# Designing a minibinder against a bacterial anti-anti-sigma factor

The target is an anti-anti-sigma factor from Betaproteobacteria, and the binder is a small protein of 78 residues.

Target sequence: MPVSEKTRDGGKVLCINGGMTIFEAVELREQLSAALTAAPERLAVDLSGVEEIDTAGTQLLIALKRQAAKEGKALEYCLHSAAVLGVIDLLNLAGALGDPVLVASAG

Starting binder sequence: MNWDKFLFSFDILLKIGKIVKSKKSSDKIKDAERILEAAMRETRAVADDDDEDEETKEFAREFIKTLKRLLERLKKRA

Predicted structure:
């Protein structure tokens, strides 16, 4: 599965690796939506491993933010691959996603 | 930009994505192609509509690329 998880600072962090395209969107939505619902108050999603993203992946990121708001939970996208940064810049999405844009430079 | 418009189409895309991943009958694949072709026409109209803001038109142009990739995948299964 392209989604793995880790614990950081007492919270669950989900790491997405590989594609966030229309071809992965159904499985990603199911996995991420369920993880958000199961989280007690917050969920962090690490996007540093995202190698490819299209408009479906973009729509998924926004849809999850809307789900989090409906459920009263804090959802954070906490690291961004070059592919994700490219889509954010191309489509002017930084405001819509609401998180700091951080590159995956630690390593 | 009005994300409600594009989030509604996302639900339709997810339904088609399930058809692409399933081993369902050719009738469902042909229905999915028909729906995608209609969605591409509607999205092209948005991309070419000078009354839409530039962010919406840019997203529509990129959305067409995604729809084309999905349609190509469906045609290979048909």
């Amino acid at each position: 599965m392209p989604v793995s998880e880790k614990t950081r600072d007492g919270g669950k962090v989900l790491c997405i690796n590989g594609g966030m395209t229309i071809f992965e969107a159904v499985e990603l939505r199911e996995q991420l939506s369920a993880a958000l619902t199961a989280a007690p108050e917050r969920l962090a999603v690490d996007l540093s491993g995202v190698e490819e993203i299209d408009t479906a992946g973009t729509q998924l990121l926004i849809a999850l933010k809307r789900q989090a708001a409906k459920e009263g939970k804090a959802l954070e996208y906490c690291l961004h691959s070059a592919a994700v940064l490219g889509v954010i810049d191309l489509l002017n999405l930084a405001g819509a996603l609401g998180d700091p844009v951080l590159v995956a430079s630690a390593g | 930009m009005n994300w409600d418009k594009f989030l509604f189409s996302f639900d339709i895309l997810l339904k088609i994505g399930k058809i692409v991943k399933s081993k369902k009958s050719s009738d469902k694949i042909k229905d999915a192609e028909r729906i995608l072709e209609a969605a591409m026409r509607e999205t092209r109209a948005v991309a070419d509509d000078d009354d839409e803001d530039e962010e919406t038109k840019e997203f529509a142009r990129e959305f067409i690329k995604t729809l084309k990739r999905l349609l190509e995948r469906l045609k290979k299964r048909a």

Every structure and every effect described here is computed, read from a structure prediction model's view of the interface, and nothing has been tested by experiment.

**Design 1.** The first design makes a single replacement in the starting binder, Arg69Tyr, on its third helix. It scores far below the start, with a much weaker modelled interaction. The binder's Arg69 forms salt bridges with two acidic target residues, Glu52 and Asp54, and also lies against the target's Phe23. The model cannot place Tyr69 with confidence, so its contacts can't be read. A likely reason for the drop is that tyrosine has no positive charge to offer the two acids. The starting design remains the running best.

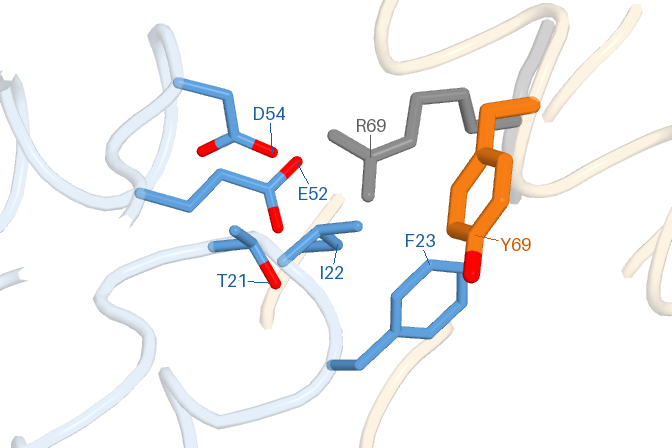
Close-up of Arg69Tyr near the target's Phe23, Glu52 and Asp54, with the old side chain in gray, the new one in orange and the target's residues in blue. Here and below, any dashes link polar atoms that lie close in one sampled model; the description keeps to bonds found in a majority of the models.

**Design 2.** Leu7Phe, on the binder's first helix, is predicted to be tolerated: the score is about the same as the start's. Leu7 nestles against the target's Gln59, Ile62, Ala63 and Arg66. Phe7 keeps all of these except Gln59, while elsewhere the binder's Arg69 loses its packing against Phe23. Both side chains are greasy, which probably explains why the swap matters so little. It isn't carried forward.

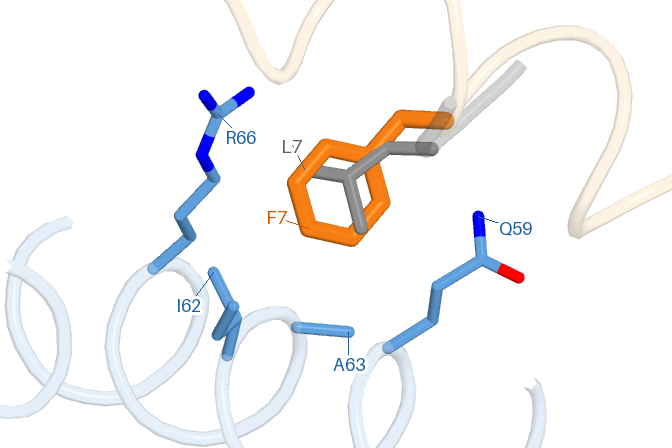
Close-up of Leu7Phe beside the target's Gln59, Ile62, Ala63 and Arg66.

**Design 3.** Two replacements arrive together, Phe10Tyr on helix 1 and Arg73Tyr on helix 3, and predicted binding is weaker than the start's. Phe10 sits among the target's Ala56, Gln59, Leu60 and Ala63, and Arg73 rests on Phe23. Neither new tyrosine is placed confidently. The added hydroxyl may suit the mostly greasy surroundings of position 10 poorly, but the pair was not separated, so the loss can't be pinned on either one. The start is still the running best.

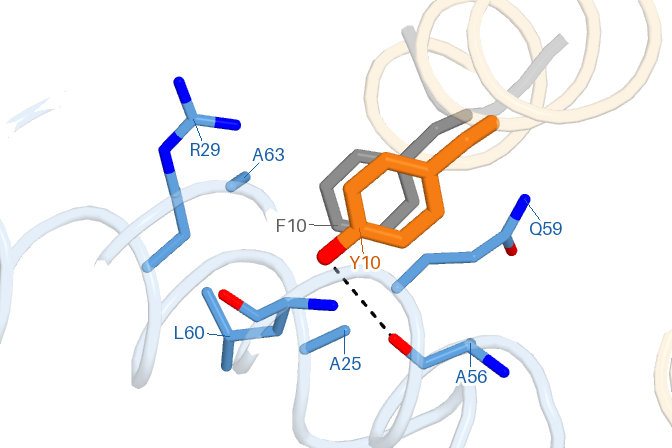
Close-up of Phe10Tyr near the target's Ala56, Gln59, Leu60 and Ala63.

**Design 4.** Phe63Gln, on helix 3, is predicted to strengthen binding. Phe63 touches only the target's Thr55. Gln63 keeps that contact and adds hydrogen bonds to Thr55 and Gln59. The neighbours here are polar, so a polar side chain probably suits them better than an aromatic ring. This design becomes the running best.

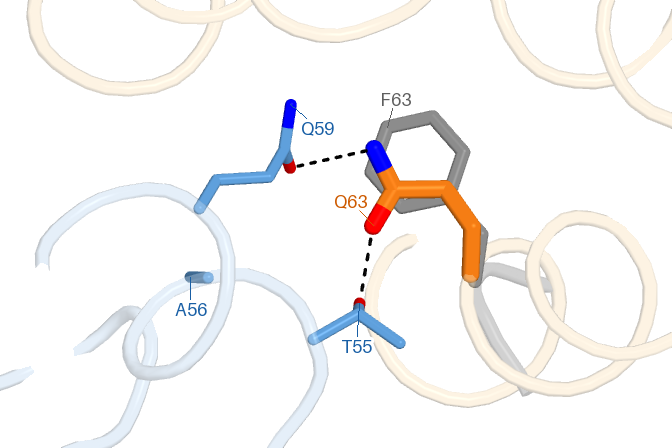
Close-up of Phe63Gln facing the target's Thr55 and Gln59.

**Design 5.** Three replacements are made at once: Leu14Trp on helix 1, with Glu58Asn and Phe59Trp on helix 3. Together they are predicted to be badly damaging, and the design falls far below the running best. Trp14 still packs against the target's Val26 and Arg29 but loses Ala25. Asn58, like Glu58, only grazes Leu90 and Leu91, and Trp59 keeps the contacts of Phe59 with Thr55, Thr58, Gln59 and Leu91. So modest a change in contacts doesn't explain so large a loss. The extra bulk of two tryptophans may be part of it, but no single replacement can be blamed. Design 4 stays in place.

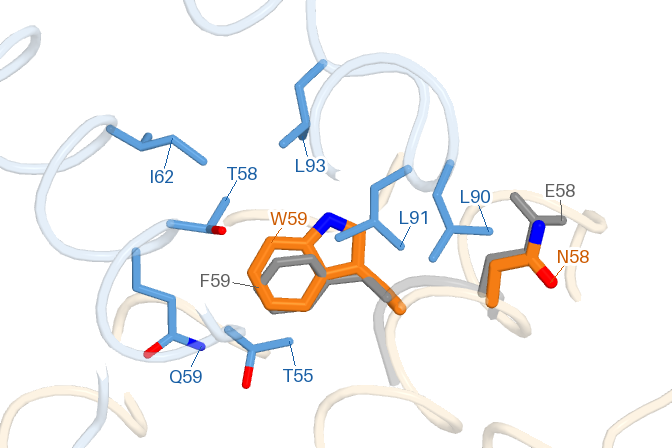
Close-up of Phe59Trp and Glu58Asn near the target's Thr55, Gln59, Leu90 and Leu91.

**Design 6.** Glu62Leu, on helix 3, scores above the running best and replaces it. Glu62 lies against the target's Leu90, and Leu62 reaches both Leu90 and Leu91. The binder's Glu55 loses a hydrogen bond to Asn92 along the way, yet the modelled interaction still gets stronger. A greasy side chain is probably a better partner for two leucines than a charged one.

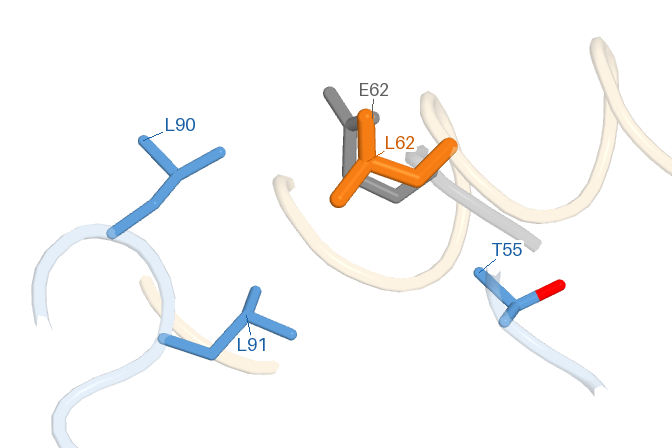
Close-up of Glu62Leu against the target's Leu90 and Leu91.

**Design 7.** Gln63Phe puts back the residue that design 4 removed, and predicted binding is weaker. Phe63 still touches the target's Thr55, but the hydrogen bond that Gln63 makes there is gone. Two contacts appear elsewhere, Leu13 with Ile22 and a salt bridge from Arg69 to Asp54, without making up the difference. Position 63 has now been tested in both directions, and both results favor glutamine, plausibly for its polarity. Design 6 remains the running best.

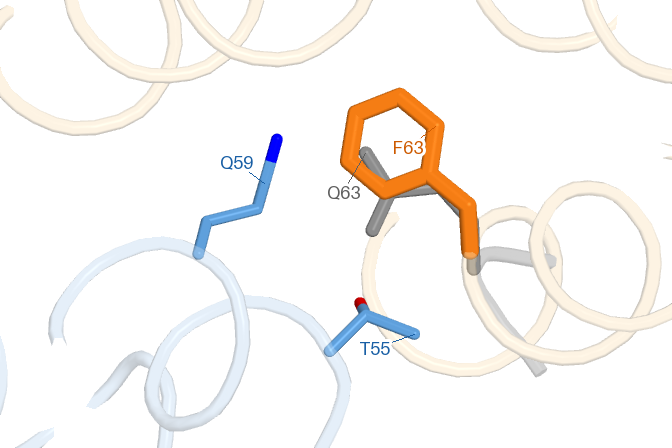
Close-up of Gln63Phe beside the target's Thr55 and Gln59.

**Design 8.** This design pairs Thr43Asn on helix 2 with Glu58Arg on helix 3, and the pair is predicted to be advantageous. Position 43 has no steady contact with the target before or after. Glu58 packs against Leu90 and Leu91; Arg58 stays on Leu90 and its side chain forms a hydrogen bond with that residue's backbone, while the binder's Glu55 now packs on Leu91. The new hydrogen bond makes Arg58 the likelier source of the gain, though the two replacements were never tried apart. Both are carried forward.

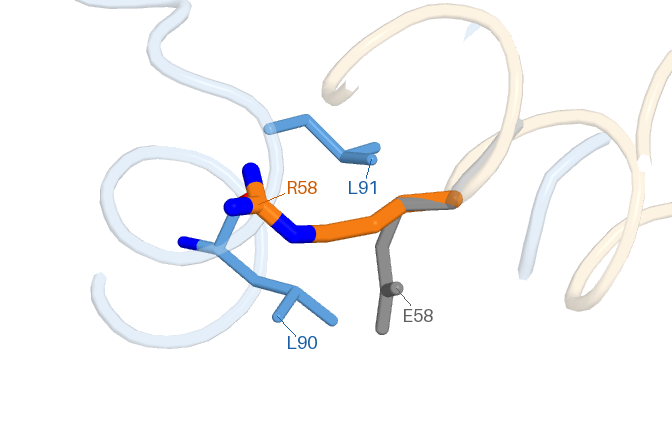
Close-up of Glu58Arg at the target's Leu90 and Leu91.

**Design 9.** Gly17Met, on helix 1, is another replacement that raises the score, and it is carried forward. Glycine has no side chain and makes no steady contact here. Met17 packs against the target's Ile22, Phe23 and Val26. The binder's Lys21 gives up a hydrogen bond to the backbone of Phe23, but the modelled interaction is stronger overall, probably because a flexible, greasy side chain now covers a greasy patch.

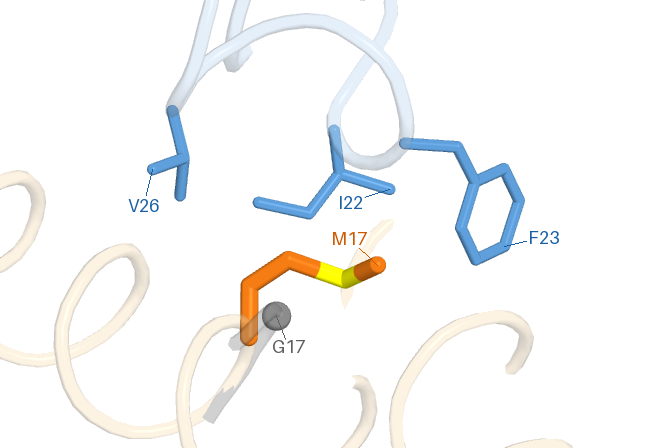
Close-up of Gly17Met among the target's Ile22, Phe23 and Val26.

**Design 10.** Phe6Met, on helix 1, leaves predicted binding about where it was. Phe6 only brushes the target's Gln59. Met6 packs on it, and the binder's backbone at this position forms a hydrogen bond with it. Trp3 also gains Ala96, and Ser9 a hydrogen bond to Gln59. These additions look useful but don't move the score, and the contacts don't say why. Design 9 stays the running best.

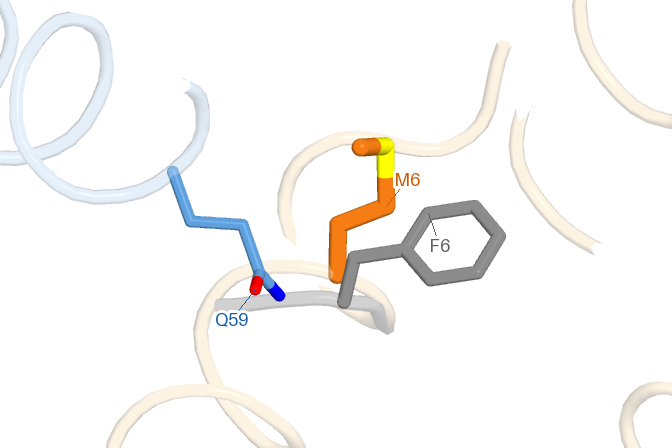
Close-up of Phe6Met at the target's Gln59.

**Design 11.** Phe6Ile is combined with Ala38Gly, on helix 2, and the score again barely shifts. Ile6 behaves much like Met6 did, packing on the target's Gln59 with a backbone hydrogen bond, and Trp3 again reaches Ala96. Position 38 has no steady contact with the target. One less welcome change is that the binder's Lys18 comes near Arg29, which carries the same charge. The pair isn't kept.

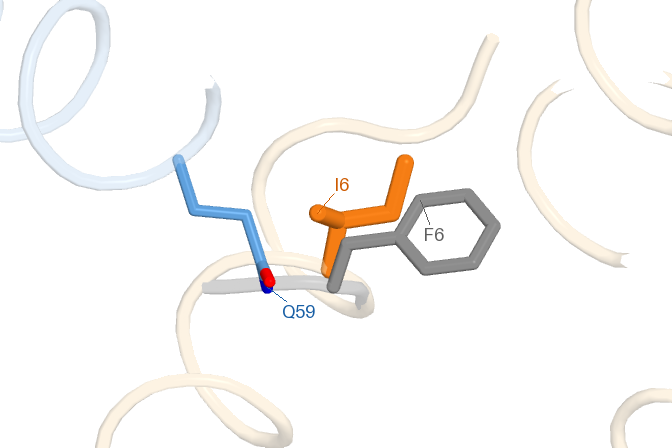
Close-up of Phe6Ile at the target's Gln59.

**Design 12.** Leu67Val, on helix 3, is predicted to be neutral. Neither side chain has a steady contact with the target, and trimming one greasy residue to a slightly smaller one is a mild change, which fits the flat result. Design 9 still leads.

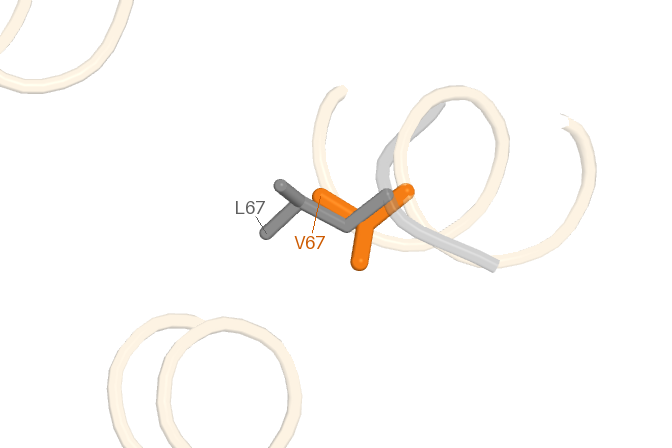
Close-up of Leu67Val, with no target residue near enough to show.

**Design 13.** Asp11Glu, on helix 1, makes next to no difference to predicted binding. Asp11 forms a salt bridge with the target's Arg29, and Glu11 forms it too. The negative charge is kept and the side chain is only a little longer, so a similar score is unsurprising. The running best keeps its aspartate.

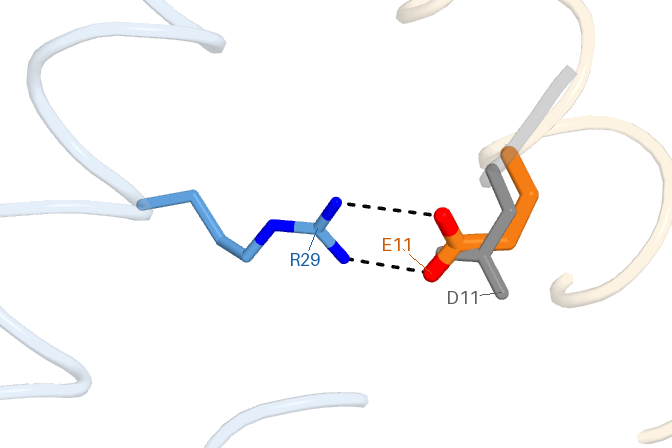
Close-up of Asp11Glu facing the target's Arg29.

**Design 14.** Three helix 1 replacements come together: Phe6Met, Ser9Gln and Lys21Met. Predicted binding is stronger, and all three are carried forward. Met6 again has its backbone hydrogen bond to the target's Gln59, Gln9 only skims that same residue, and Trp3 packs on Ala96. Lys21 had no steady contact, whereas Met21 packs against Val26, a greasy match. Since Phe6Met alone changed little in design 10, the gain probably depends on one or both of the others, but which one isn't resolved.

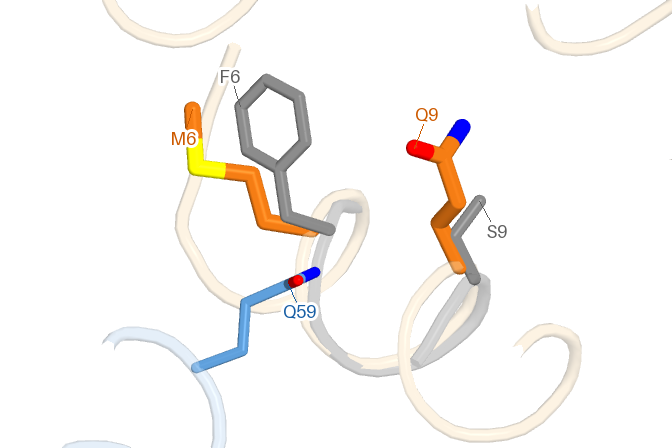
Close-up of Phe6Met and Ser9Gln near the target's Gln59.

**Design 15.** Ile64Val, on helix 3, scores level with the running best. Position 64 has no steady contact with the target in either form, and the two side chains are close relatives. The binder's Arg69 loses its salt bridge with Asp54 in this model, yet the score holds, so that one contact may not be decisive by itself. Design 14 stays in place.

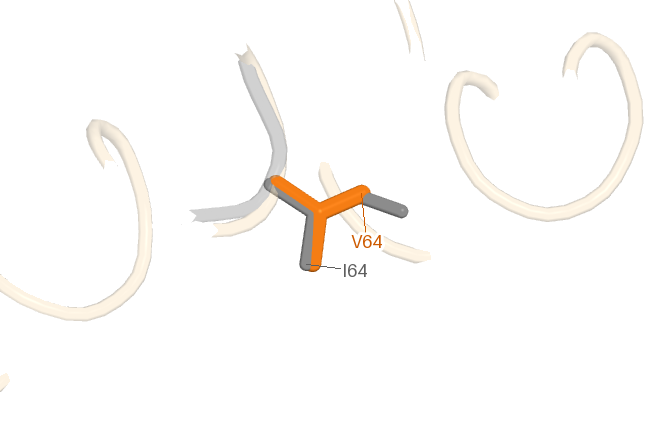
Close-up of Ile64Val, with no target residue near enough to show.

**Design 16.** Leu13Arg and Lys18Glu, both on helix 1, are together predicted to weaken binding greatly. Arg13 grazes the target's Ile22 and Gln59 just as Leu13 did, and Glu18 still packs on Val26. Elsewhere, Phe10 loses Ala63 and Arg69 loses its salt bridge with Asp54, while Thr66 gains Asp54. Placing a charge beside Ile22 and reversing the charge at position 18 are both plausible culprits, but the pair can't be untangled. Neither is kept.

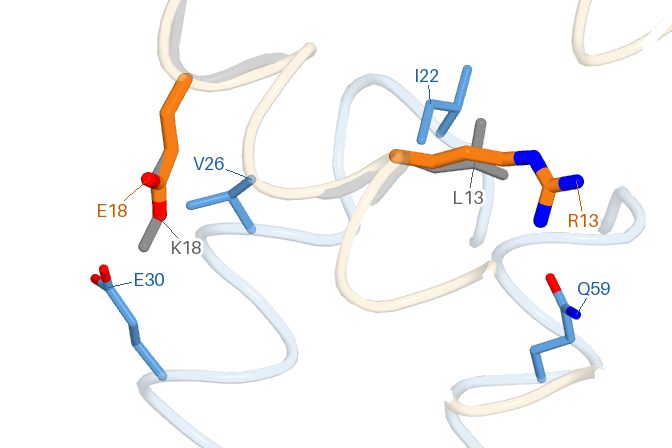
Close-up of Leu13Arg and Lys18Glu near the target's Ile22, Val26 and Gln59.

**Design 17.** Leu14Tyr on helix 1 joins Phe59Ser on helix 3, and the design scores below the running best. Tyr14 holds Val26 and Arg29 but, like Trp14 earlier, loses the target's Ala25. Ser59 barely reaches Thr55 and Leu91, where Phe59 packed firmly on both and on Gln59. Several neighbouring contacts shift as well, some gained and some lost. Serine is probably too small to fill the space left by phenylalanine, though the share of each replacement is unknown. Design 14 still leads.

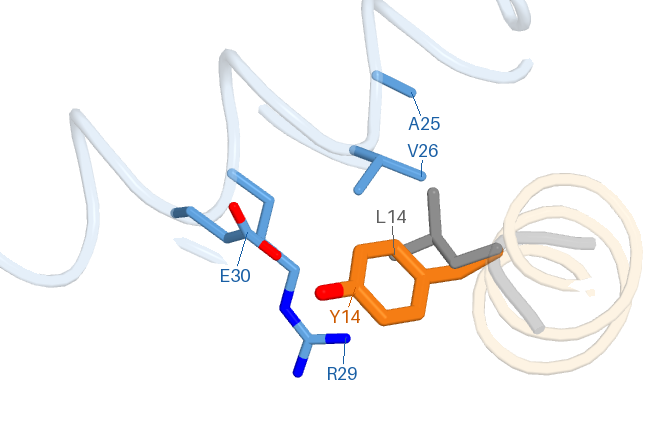
Close-up of Leu14Tyr near the target's Ala25, Val26 and Arg29.

**Design 18.** Glu42Asp, on helix 2, has almost no predicted effect. The position makes no steady contact with the target, and the charge is unchanged, so there is little reason for the score to move. The replacement isn't adopted.

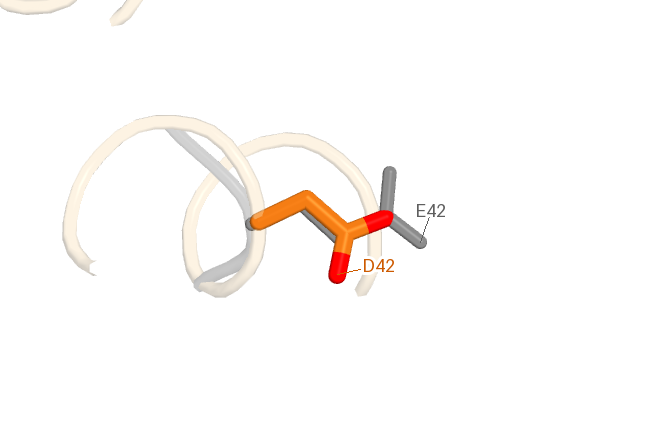
Close-up of Glu42Asp, with no target residue near enough to show.

**Design 19.** Thr66Ile, on helix 3, is predicted to be severely damaging. Thr66 packs on the target's Ile22 and forms a hydrogen bond with Thr55. Ile66 touches Ile22, Asp54 and Ala56, but it can't form that hydrogen bond through its side chain, and Arg69 loses its salt bridge with Asp54. More greasy contact doesn't compensate, probably because the polar group was doing needed work. The running best is unchanged.

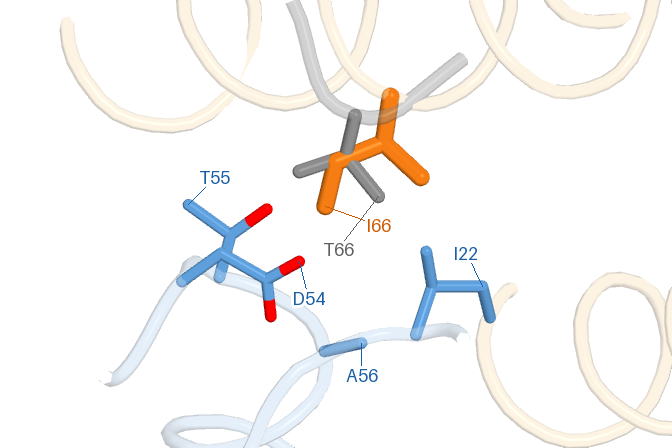
Close-up of Thr66Ile near the target's Ile22, Asp54, Thr55 and Ala56.

The best design overall is therefore design 14, which is predicted to bind far more strongly than the start. It carries eight replacements: Phe6Met, Ser9Gln, Gly17Met, Lys21Met, Thr43Asn, Glu58Arg, Glu62Leu and Phe63Gln.

Final binder sequence: MNWDKMLFQFDILLKIMKIVMSKKSSDKIKDAERILEAAMRENRAVADDDDEDEETKRFARLQIKTLKRLLERLKKRA

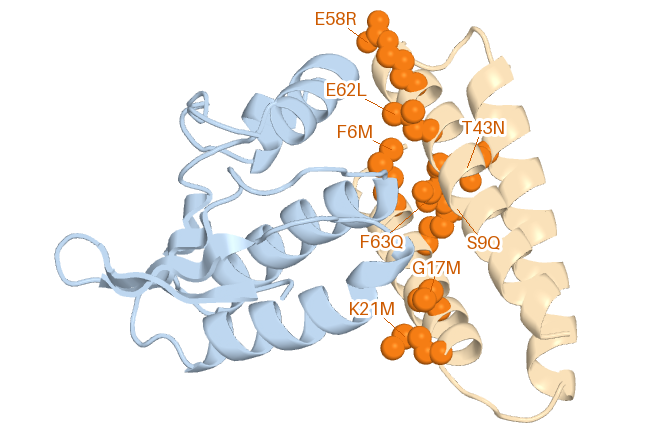
The whole final complex, with the target in pale blue, the binder in pale orange and the side chains that differ from the start as orange spheres.

## What this target wants from a binder

The predictions favor two binder helices, the first and third, with different chemistry in different places. Helix 1 supplies mostly greasy side chains. Trp3, Leu7, Phe10, Leu14 and Met17 cover a surface that includes the target's Ile22, Ala25, Val26, Ala63 and Leu93. Met17 has the clearest support, since it was tested alone; Met21 fits the same pattern but came with other changes. Position 7 accepts leucine or phenylalanine. Larger aromatics at position 14 appeared only in losing combinations, so leucine is the cautious choice there. At position 11, an acid of either length can pair with the target's Arg29.

Helix 3 needs more polar precision. Arg69 should stay positive to face Glu52 and Asp54, and Thr66 should keep its hydrogen bond to Thr55. Gln63 beats phenylalanine in both directions tested. Near Leu90 and Leu91, leucine at position 62 is favored over glutamate, and arginine at 58 looks helpful, though it was tested only alongside Thr43Asn. Phe59 is best left alone, as both of its replacements came in weaker designs, never by themselves.

What the predictions advise against is losing the charge at 69, giving up the polar group at 66, and, more tentatively, putting a positive charge at 13 or a negative one at 18. Mild swaps at positions 42, 64 and 67, which have no steady contact with the target, change little, so effort is better spent on the residues that touch it.